Client: An acidic glutamate sits on a helix at this site, near a valine-rich strand. The target is a heavy-metal-associated domain-containing protein from Glaciimonas sp.: MRSETLKLTGTTTQVRADSVIRKLQSVKGVSGVVVVLENSEVNIQFDDQVTSAQELQNVLVQAGYATSPDKSRHGENGSCCGSCGG

My starting antibody Fv is: VH: QVQLQESGPGLVKPSETLSLTCTVSGGSVNSAYWSWIRQPPGKGLEWIGYIDHRGSTNYNPSLKSRVTISVDTAKNQFSLNLNSVTAADTAVYYCARMSRIMVYGGPHSPSFHVWGQGTPVTVSS VL: DIVMTQSPLSLPVTPGEPASMSCRSSQSLLGSNGKSSLDWYLQKPGQSPQLLIYLASIRASGVSDRFSGSGSGTNFTLKISRVEAEDVGVYYCMQNFQPPYTFGPGTKVDIK

Predicted starting complex, target first:
Amino acid sequence: MRSETLKLTGTTTQVRADSVIRKLQSVKGVSGVVVVLENSEVNIQFDDQVTSAQELQNVLVQAGYATSPDKSRHGENGSCCGSCGG
Amino acid sequence: QVQLQESGPGLVKPSETLSLTCTVSGGSVNSAYWSWIRQPPGKGLEWIGYIDHRGSTNYNPSLKSRVTISVDTAKNQFSLNLNSVTAADTAVYYCARMSRIMVYGGPHSPSFHVWGQGTPVTVSS
Amino acid sequence: DIVMTQSPLSLPVTPGEPASMSCRSSQSLLGSNGKSSLDWYLQKPGQSPQLLIYLASIRASGVSDRFSGSGSGTNFTLKISRVEAEDVGVYYCMQNFQPPYTFGPGTKVDIK
């Protein structure tokens, strides 16, 4: 069993939180879902032999509750490798 | 990031009213539940009460007859008034933001996710 | 009022070693939703408390995965997998099952 906290986009109302919980709870391997409204965060307890944090993130993105967690853009921390158009 | 800062007098005379203010920055006072907690010197924590996002209050019964928590939307602050203080009210006073928690099956009791720095108050003649 | 007790009240630790402490409530904190209304807070020396664990087992955002909470109903445990010097302070459990919300007396963790 693993526990992961993922970020939600936009303002997290009680209604939106209920929708997120129902969507994630329907995923095979998920045993618990908790939303913290003021933080716009969802904590998910799941069986990592059945699903993964990446799969759960993808579920949220496809449903419109989150954005893809792309890694940092090149060049953001003062490095220009690959970011300066050439 | 929401930040909280307590302010008020550090010394209050017995029988007077203790008045403290918590200034909220990085967020709106209307968006959450707000609580006061105190800690007497060398002792543990005691919950005083909260005010919810609709203005409804809930107070510790041990203090209920003497305590008022209120919100000032214009100043983005919430406040504690504790009447008729005695030496037993000497403590560090904390303000805190409570976060609402949703679980499968409905809402759950809030937790204290953000705390102020704390302000010491001494009740002495 | 729900009475919270903690054991041990004083816990000397060595950096790098695991640590464990317990919290008990005078009545069940288990809600109809299967979750227990139990928080853990750490108060480092000279600082305000900070939330570590909520709902008995969920780490608050930004809290190291060295901390884990377990238990249900009336008996709860907080574990630190590898103690660091910054973990020194007083650990309080708190029930938020029903008002008045009540804290335990704390477990003081010190380096020894």

Consultant: Every structure and binding effect here is a prediction, with no measurement behind it. H: and L: mark the heavy and light chains, each numbered sequentially; unprefixed residues are the target's.

That glutamate, Glu38, forms a salt bridge with H:Arg100 in CDR-H3. The loop also makes backbone hydrogen bonds to Val35 and Leu37, while the light chain covers Val34 and Val36.

Client: What about prolines in place of H:Arg97, H:Val103 and H:Tyr104, with valine in place of L:Tyr54?

Consultant: This candidate is predicted to be very damaging. No reliable pose emerges. The original residues engage Asn39, Val34, the Ile21 helix and Val36 respectively, and prolines may also distort the loop.

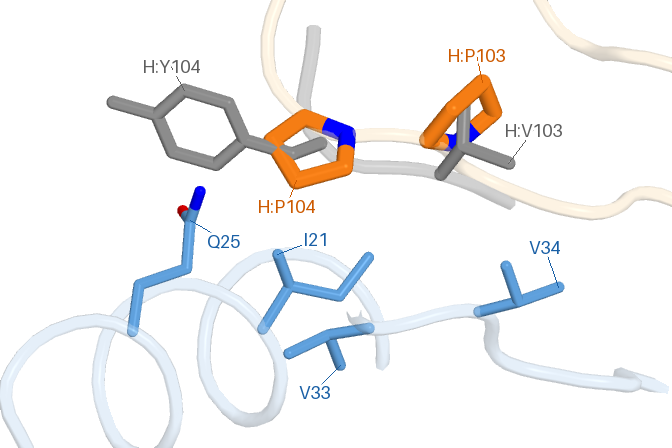
Prolines in place of H:Val103 and H:Tyr104 near Val34 and Ile21, with old side chains gray, new ones orange and target residues blue. Throughout, dashed lines are the polar contacts of just the one model drawn; the text goes by what most predictions agree on, which may be fewer bonds.

Client: Isoleucine in place of H:Val103, phenylalanine in place of L:Tyr54, threonine in place of L:Ile58 and aspartate in place of L:Ser61?

Consultant: Expect these to hurt badly. The binding geometry becomes uncertain. Aspartate might repel Glu41, the serine's hydrogen-bond partner, and threonine offers Val34 less nonpolar surface.

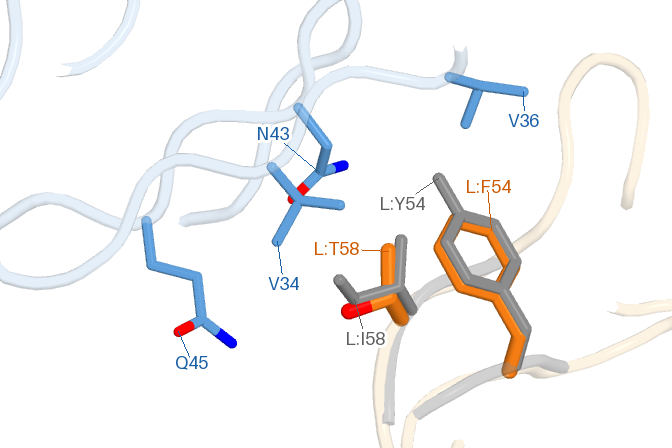
Phenylalanine in place of L:Tyr54 and threonine in place of L:Ile58 near Val34, Val36 and Asn43, overlaid on the earlier pose.

Client: Histidine in place of H:Arg100 and tryptophan in place of H:Met102?

Consultant: The pair is predicted to be severely damaging. Tryptophan adds contacts with Asp18 and Val35, but histidine, usually neutral, reduces the Glu38 salt bridge to a hydrogen bond. The lost charge may outweigh the added surface.

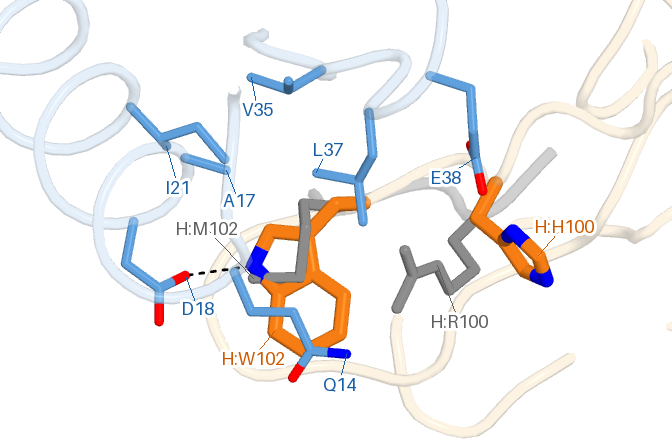
Histidine in place of H:Arg100 and tryptophan in place of H:Met102, with Asp18, Leu37 and Glu38.

Client: Leucine in place of H:Met102 and tyrosine in place of L:Lys35?

Consultant: These are predicted to be advantageous, giving a new best design so far. Leucine keeps Gln14, Ala17 and the Val35 backbone bond, trading Leu37 for Asp18 and Ile21. In CDR-L1, tyrosine rests on Val34, whereas lysine hydrogen-bonded to Gln45. Better nonpolar fit at either position could be responsible.

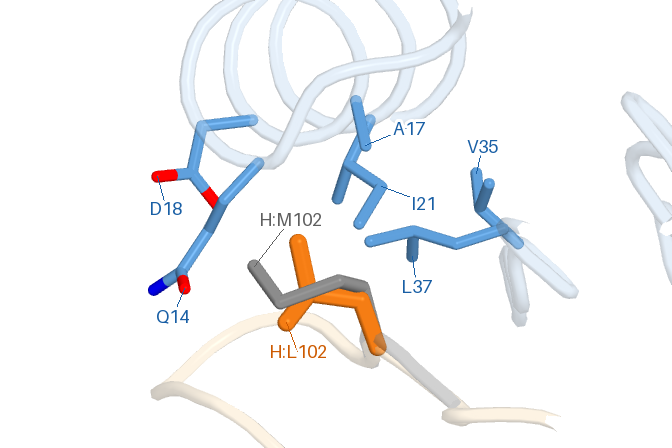
Leucine in place of H:Met102 beside Gln14, Ala17, Asp18 and Ile21.

Client: Prolines in place of H:Arg97 and H:Leu102?

Consultant: They are expected to hurt greatly. The antibody docks differently, the arginine's bond to Asn39 disappears, and H:Pro102 moves from Val35 to Leu37 and Glu38. Proline lacks an amide hydrogen, which may upset the original backbone pairing.

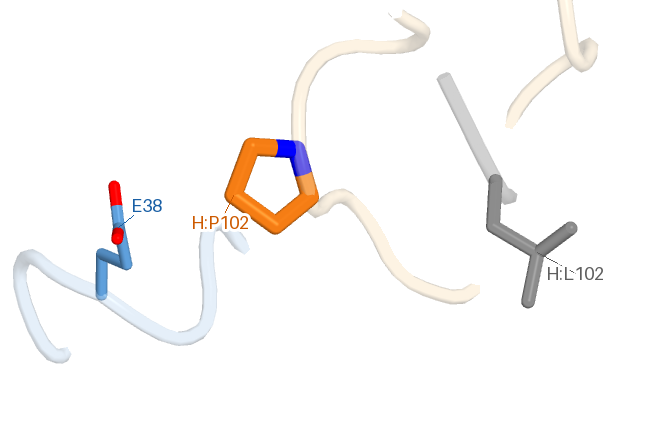
Proline in place of H:Leu102 near Glu38, with the earlier binder overlaid on this candidate's pose.

Client: Alanine in place of H:Ser99, leucines in place of H:Tyr104 and H:His108, and aspartate in place of H:His113?

Consultant: This set is expected to help, and it carries forward. H:Leu104 touches Ile21 and Gln25, where tyrosine by now reaches only Ile21. Aspartate turns a glancing contact with Asn39 into a hydrogen bond. H:Ala99 only grazes the target and H:Leu108 makes no lasting contact, though credit cannot be divided.

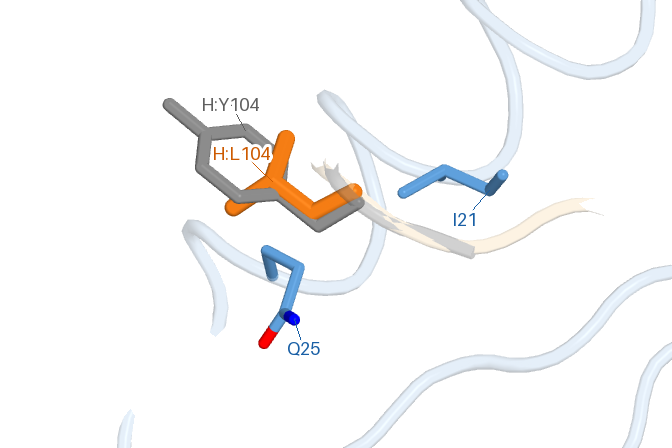
Leucine in place of H:Tyr104 beside Ile21 and Gln25.

Client: Valine in place of H:Ala99 and glycine in place of L:Tyr54?

Consultant: The predicted effect is highly damaging. Valine presses closer to Val36 and Glu38, but glycine leaves the framework tyrosine's patch on Val36 bare. H:Arg97 also stops packing against Glu38, so crowding may contribute.

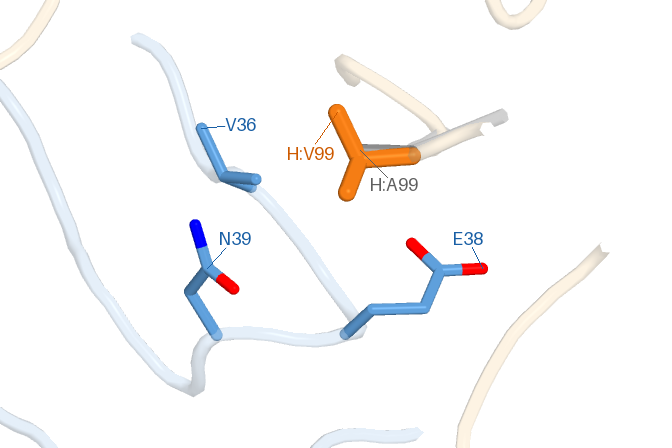
Valine in place of H:Ala99 near Val36, Glu38 and Asn39.

Client: Asparagine in place of H:Ser31, serine in place of H:Leu102, histidine in place of H:Val103 and tyrosine in place of L:Ser61?

Consultant: Together they are expected to hurt considerably. H:Ser102 hydrogen-bonds to Gln14 but gives up leucine's packing along that helix, and L:Tyr61 loses the Glu41 bond. Either loss could matter; the other positions keep similar contacts.

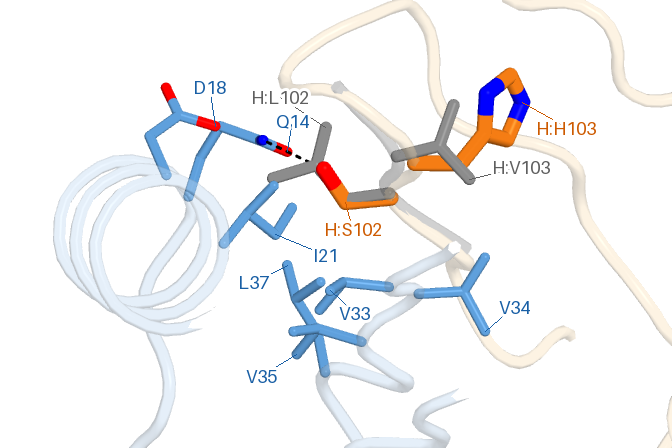
Serine in place of H:Leu102 and histidine in place of H:Val103, with Gln14, Ile21 and Val34.

Client: Leucines in place of H:Ile101 and H:Pro110?

Consultant: This candidate is predicted to be advantageous and becomes the best design so far. H:Leu101 sits against Val36, whereas isoleucine only skimmed Val34 and Val35. H:Leu110 stays off the target. The loop seems to resettle: H:Leu102 exchanges Asp18 and Ile21 for Val35, H:Leu104 gains Asp18 and Arg22, and H:Val103 leaves Val34.

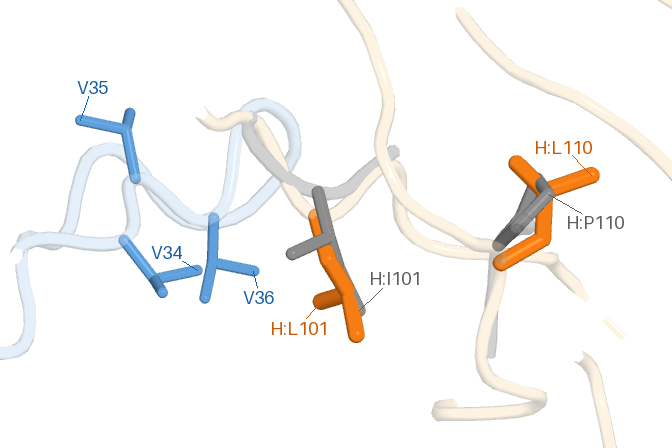
Leucines in place of H:Ile101 and H:Pro110, with Val34, Val35 and Val36.

Client: Tyrosine in place of H:Arg100 and asparagine in place of L:Ser61?

Consultant: These are expected to hurt substantially. Asparagine preserves the Glu41 bond, and tyrosine keeps the backbone bonds but cannot form the Glu38 salt bridge, the likelier cause. H:Gly105 also loses its backbone bond to Asp18.

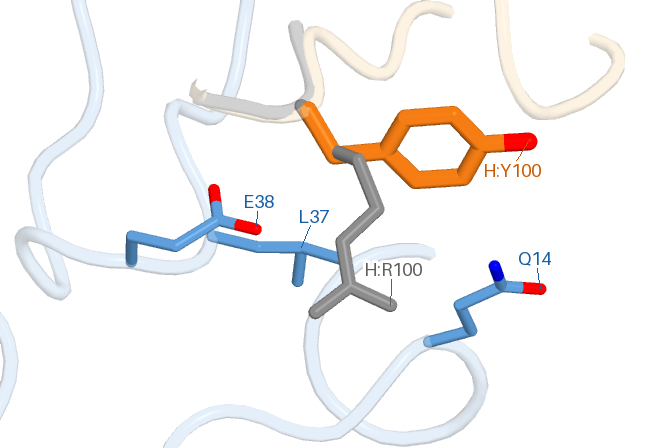
Tyrosine in place of H:Arg100 beside Leu37 and Glu38.

Client: Tyrosine in place of H:Ser31, aspartate in place of H:Ala32, asparagine in place of H:Arg97 and leucine in place of L:Tyr35?

Consultant: That combination is predicted to be very damaging. It yields no trustworthy pose. Adding an acid and removing an arginine near Glu38 may be unfavorable, and leucine lacks the hydroxyl with which tyrosine can bond to the Val33 backbone.

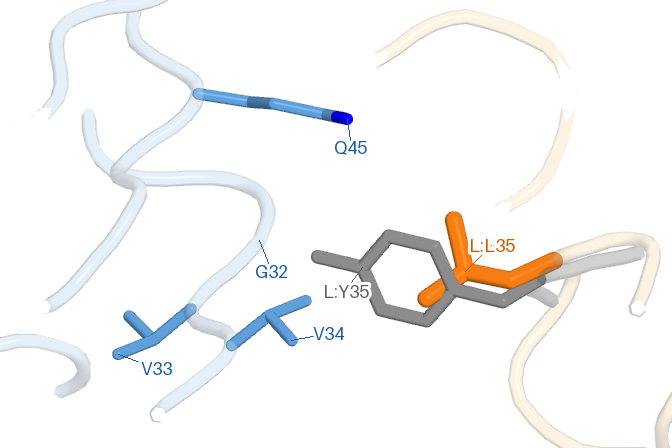
Leucine in place of L:Tyr35 near Gly32, Val33 and Val34.

Client: Glutamates in place of H:Gly106 and L:Leu55?

Consultant: They are expected to hurt, though less drastically. Neither holds a target contact, whereas glycine brushed Gln14 and leucine covered Val34. A charged side chain is probably a poor partner for that valine.

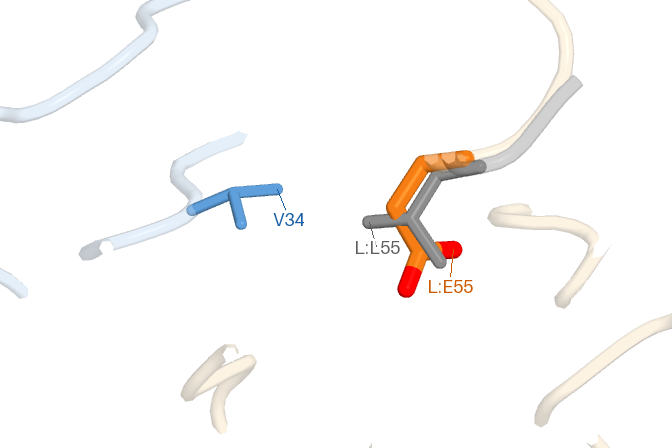
Glutamate in place of L:Leu55 near Val34.

Client: Leucine in place of H:Ala32, serine in place of H:Arg100, glutamate in place of H:Asp113 and phenylalanine in place of L:Tyr54?

Consultant: The result is predicted to be damaging. Serine hydrogen-bonds to Glu38 without the salt bridge, and phenylalanine shifts from Val36 to Val34. Leucine's new packing on Leu37 and Glu38, and glutamate's bond to Asn39, may partly compensate.

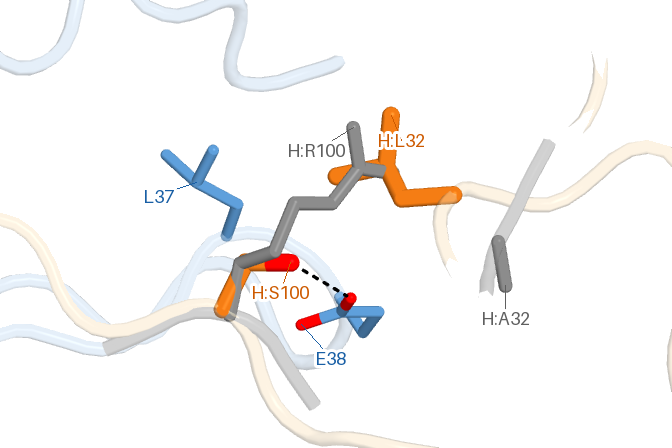
Serine in place of H:Arg100 and leucine in place of H:Ala32, with Leu37 and Glu38.

Client: Tryptophan in place of H:Arg100, valines in place of H:Leu102 and H:Leu104, and histidine in place of L:Ile58?

Consultant: Expect this to hurt heavily. No convincing complex results. Tryptophan has no charge for Glu38, the shorter valines may not reach the Ala17–Arg22 helix, and isoleucine's contact with Asn43 is also at stake.

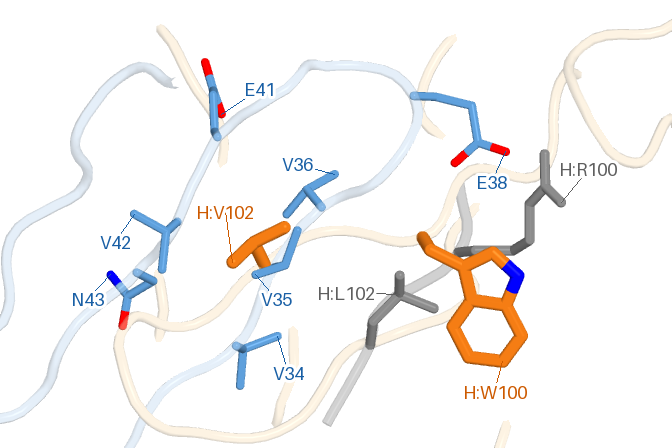
Tryptophan in place of H:Arg100 and valine in place of H:Leu102 near Val36 and Glu38, overlaid on the earlier pose.

Client: Asparagine in place of H:Ser31 and aspartate in place of L:Tyr35?

Consultant: Predictions rate these as damaging. Position 31 still just brushes Glu38, while aspartate loses the ring's packing on Gly32 and Val34 and the Val33 bond. That suggests the tyrosine matters.

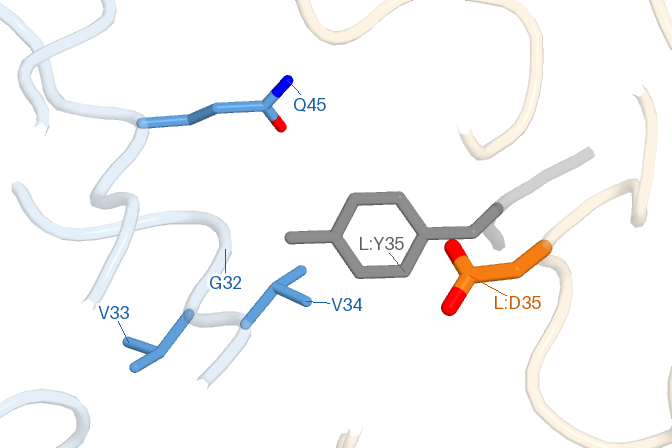
Aspartate in place of L:Tyr35 near Gly32, Val33 and Val34.

Client: Glutamate in place of H:Ser31 and tyrosine in place of H:Ala99?

Consultant: This pair is expected to hurt a great deal. Tyrosine gains contacts with Val36 and Asn39, but H:Leu102 loses Val35 and Leu37, and H:Gly105 loses Asp18. The ring may displace the loop, and the glutamate could repel nearby Glu38.

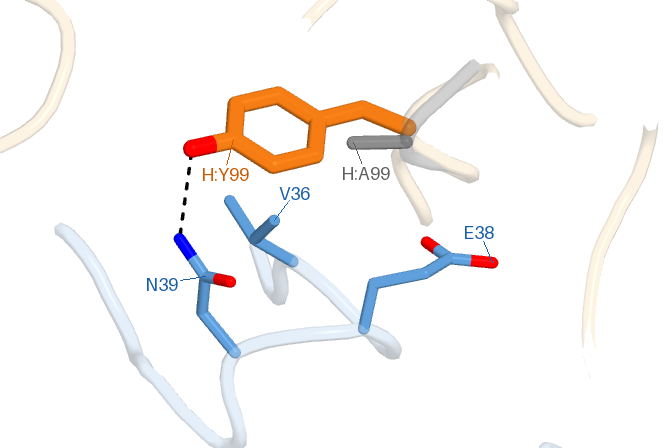
Tyrosine in place of H:Ala99 beside Val36, Glu38 and Asn39.

Client: Which design comes out best?

Consultant: The candidate that adds H:Leu101 and H:Leu110, retaining H:Ala99, H:Leu102, H:Leu104, H:Leu108, H:Asp113 and L:Tyr35. It is predicted to be strongly advantageous over the start, with a confidently modelled interface: VH: QVQLQESGPGLVKPSETLSLTCTVSGGSVNSAYWSWIRQPPGKGLEWIGYIDHRGSTNYNPSLKSRVTISVDTAKNQFSLNLNSVTAADTAVYYCARMARLLVLGGPLSLSFDVWGQGTPVTVSS VL: DIVMTQSPLSLPVTPGEPASMSCRSSQSLLGSNGYSSLDWYLQKPGQSPQLLIYLASIRASGVSDRFSGSGSGTNFTLKISRVEAEDVGVYYCMQNFQPPYTFGPGTKVDIK

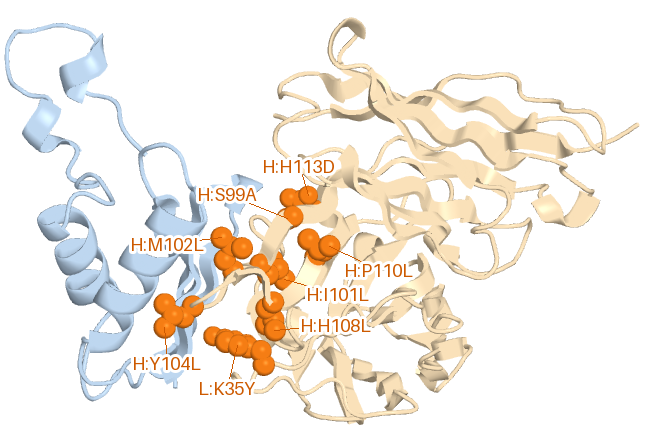
The final complex, with the target pale blue, the binder pale orange and side chains differing from the start as orange spheres.

Client: What does this target want from a binder?

Consultant: The predictions favor arginines at H:100 for the Glu38 salt bridge and H:97 for Asn39, in a loop whose backbone bonds to Val35, Leu37 and Asp18. They favor leucines at H:101 against Val36 and at H:102 and H:104 along the Gln14–Arg22 helix, with a small residue at H:99. On the light chain, L:Tyr35, L:Tyr54 and L:Leu55 cover the valine-rich strand, L:Ile58 meets Asn43, and L:Ser61 hydrogen-bonds to Glu41.

They disfavor prolines at the loop's contact positions, bulk at H:99, losing the charge at H:100, and acids facing Val34 or Glu38. Because mutations always come in groups, each individual preference remains an inference.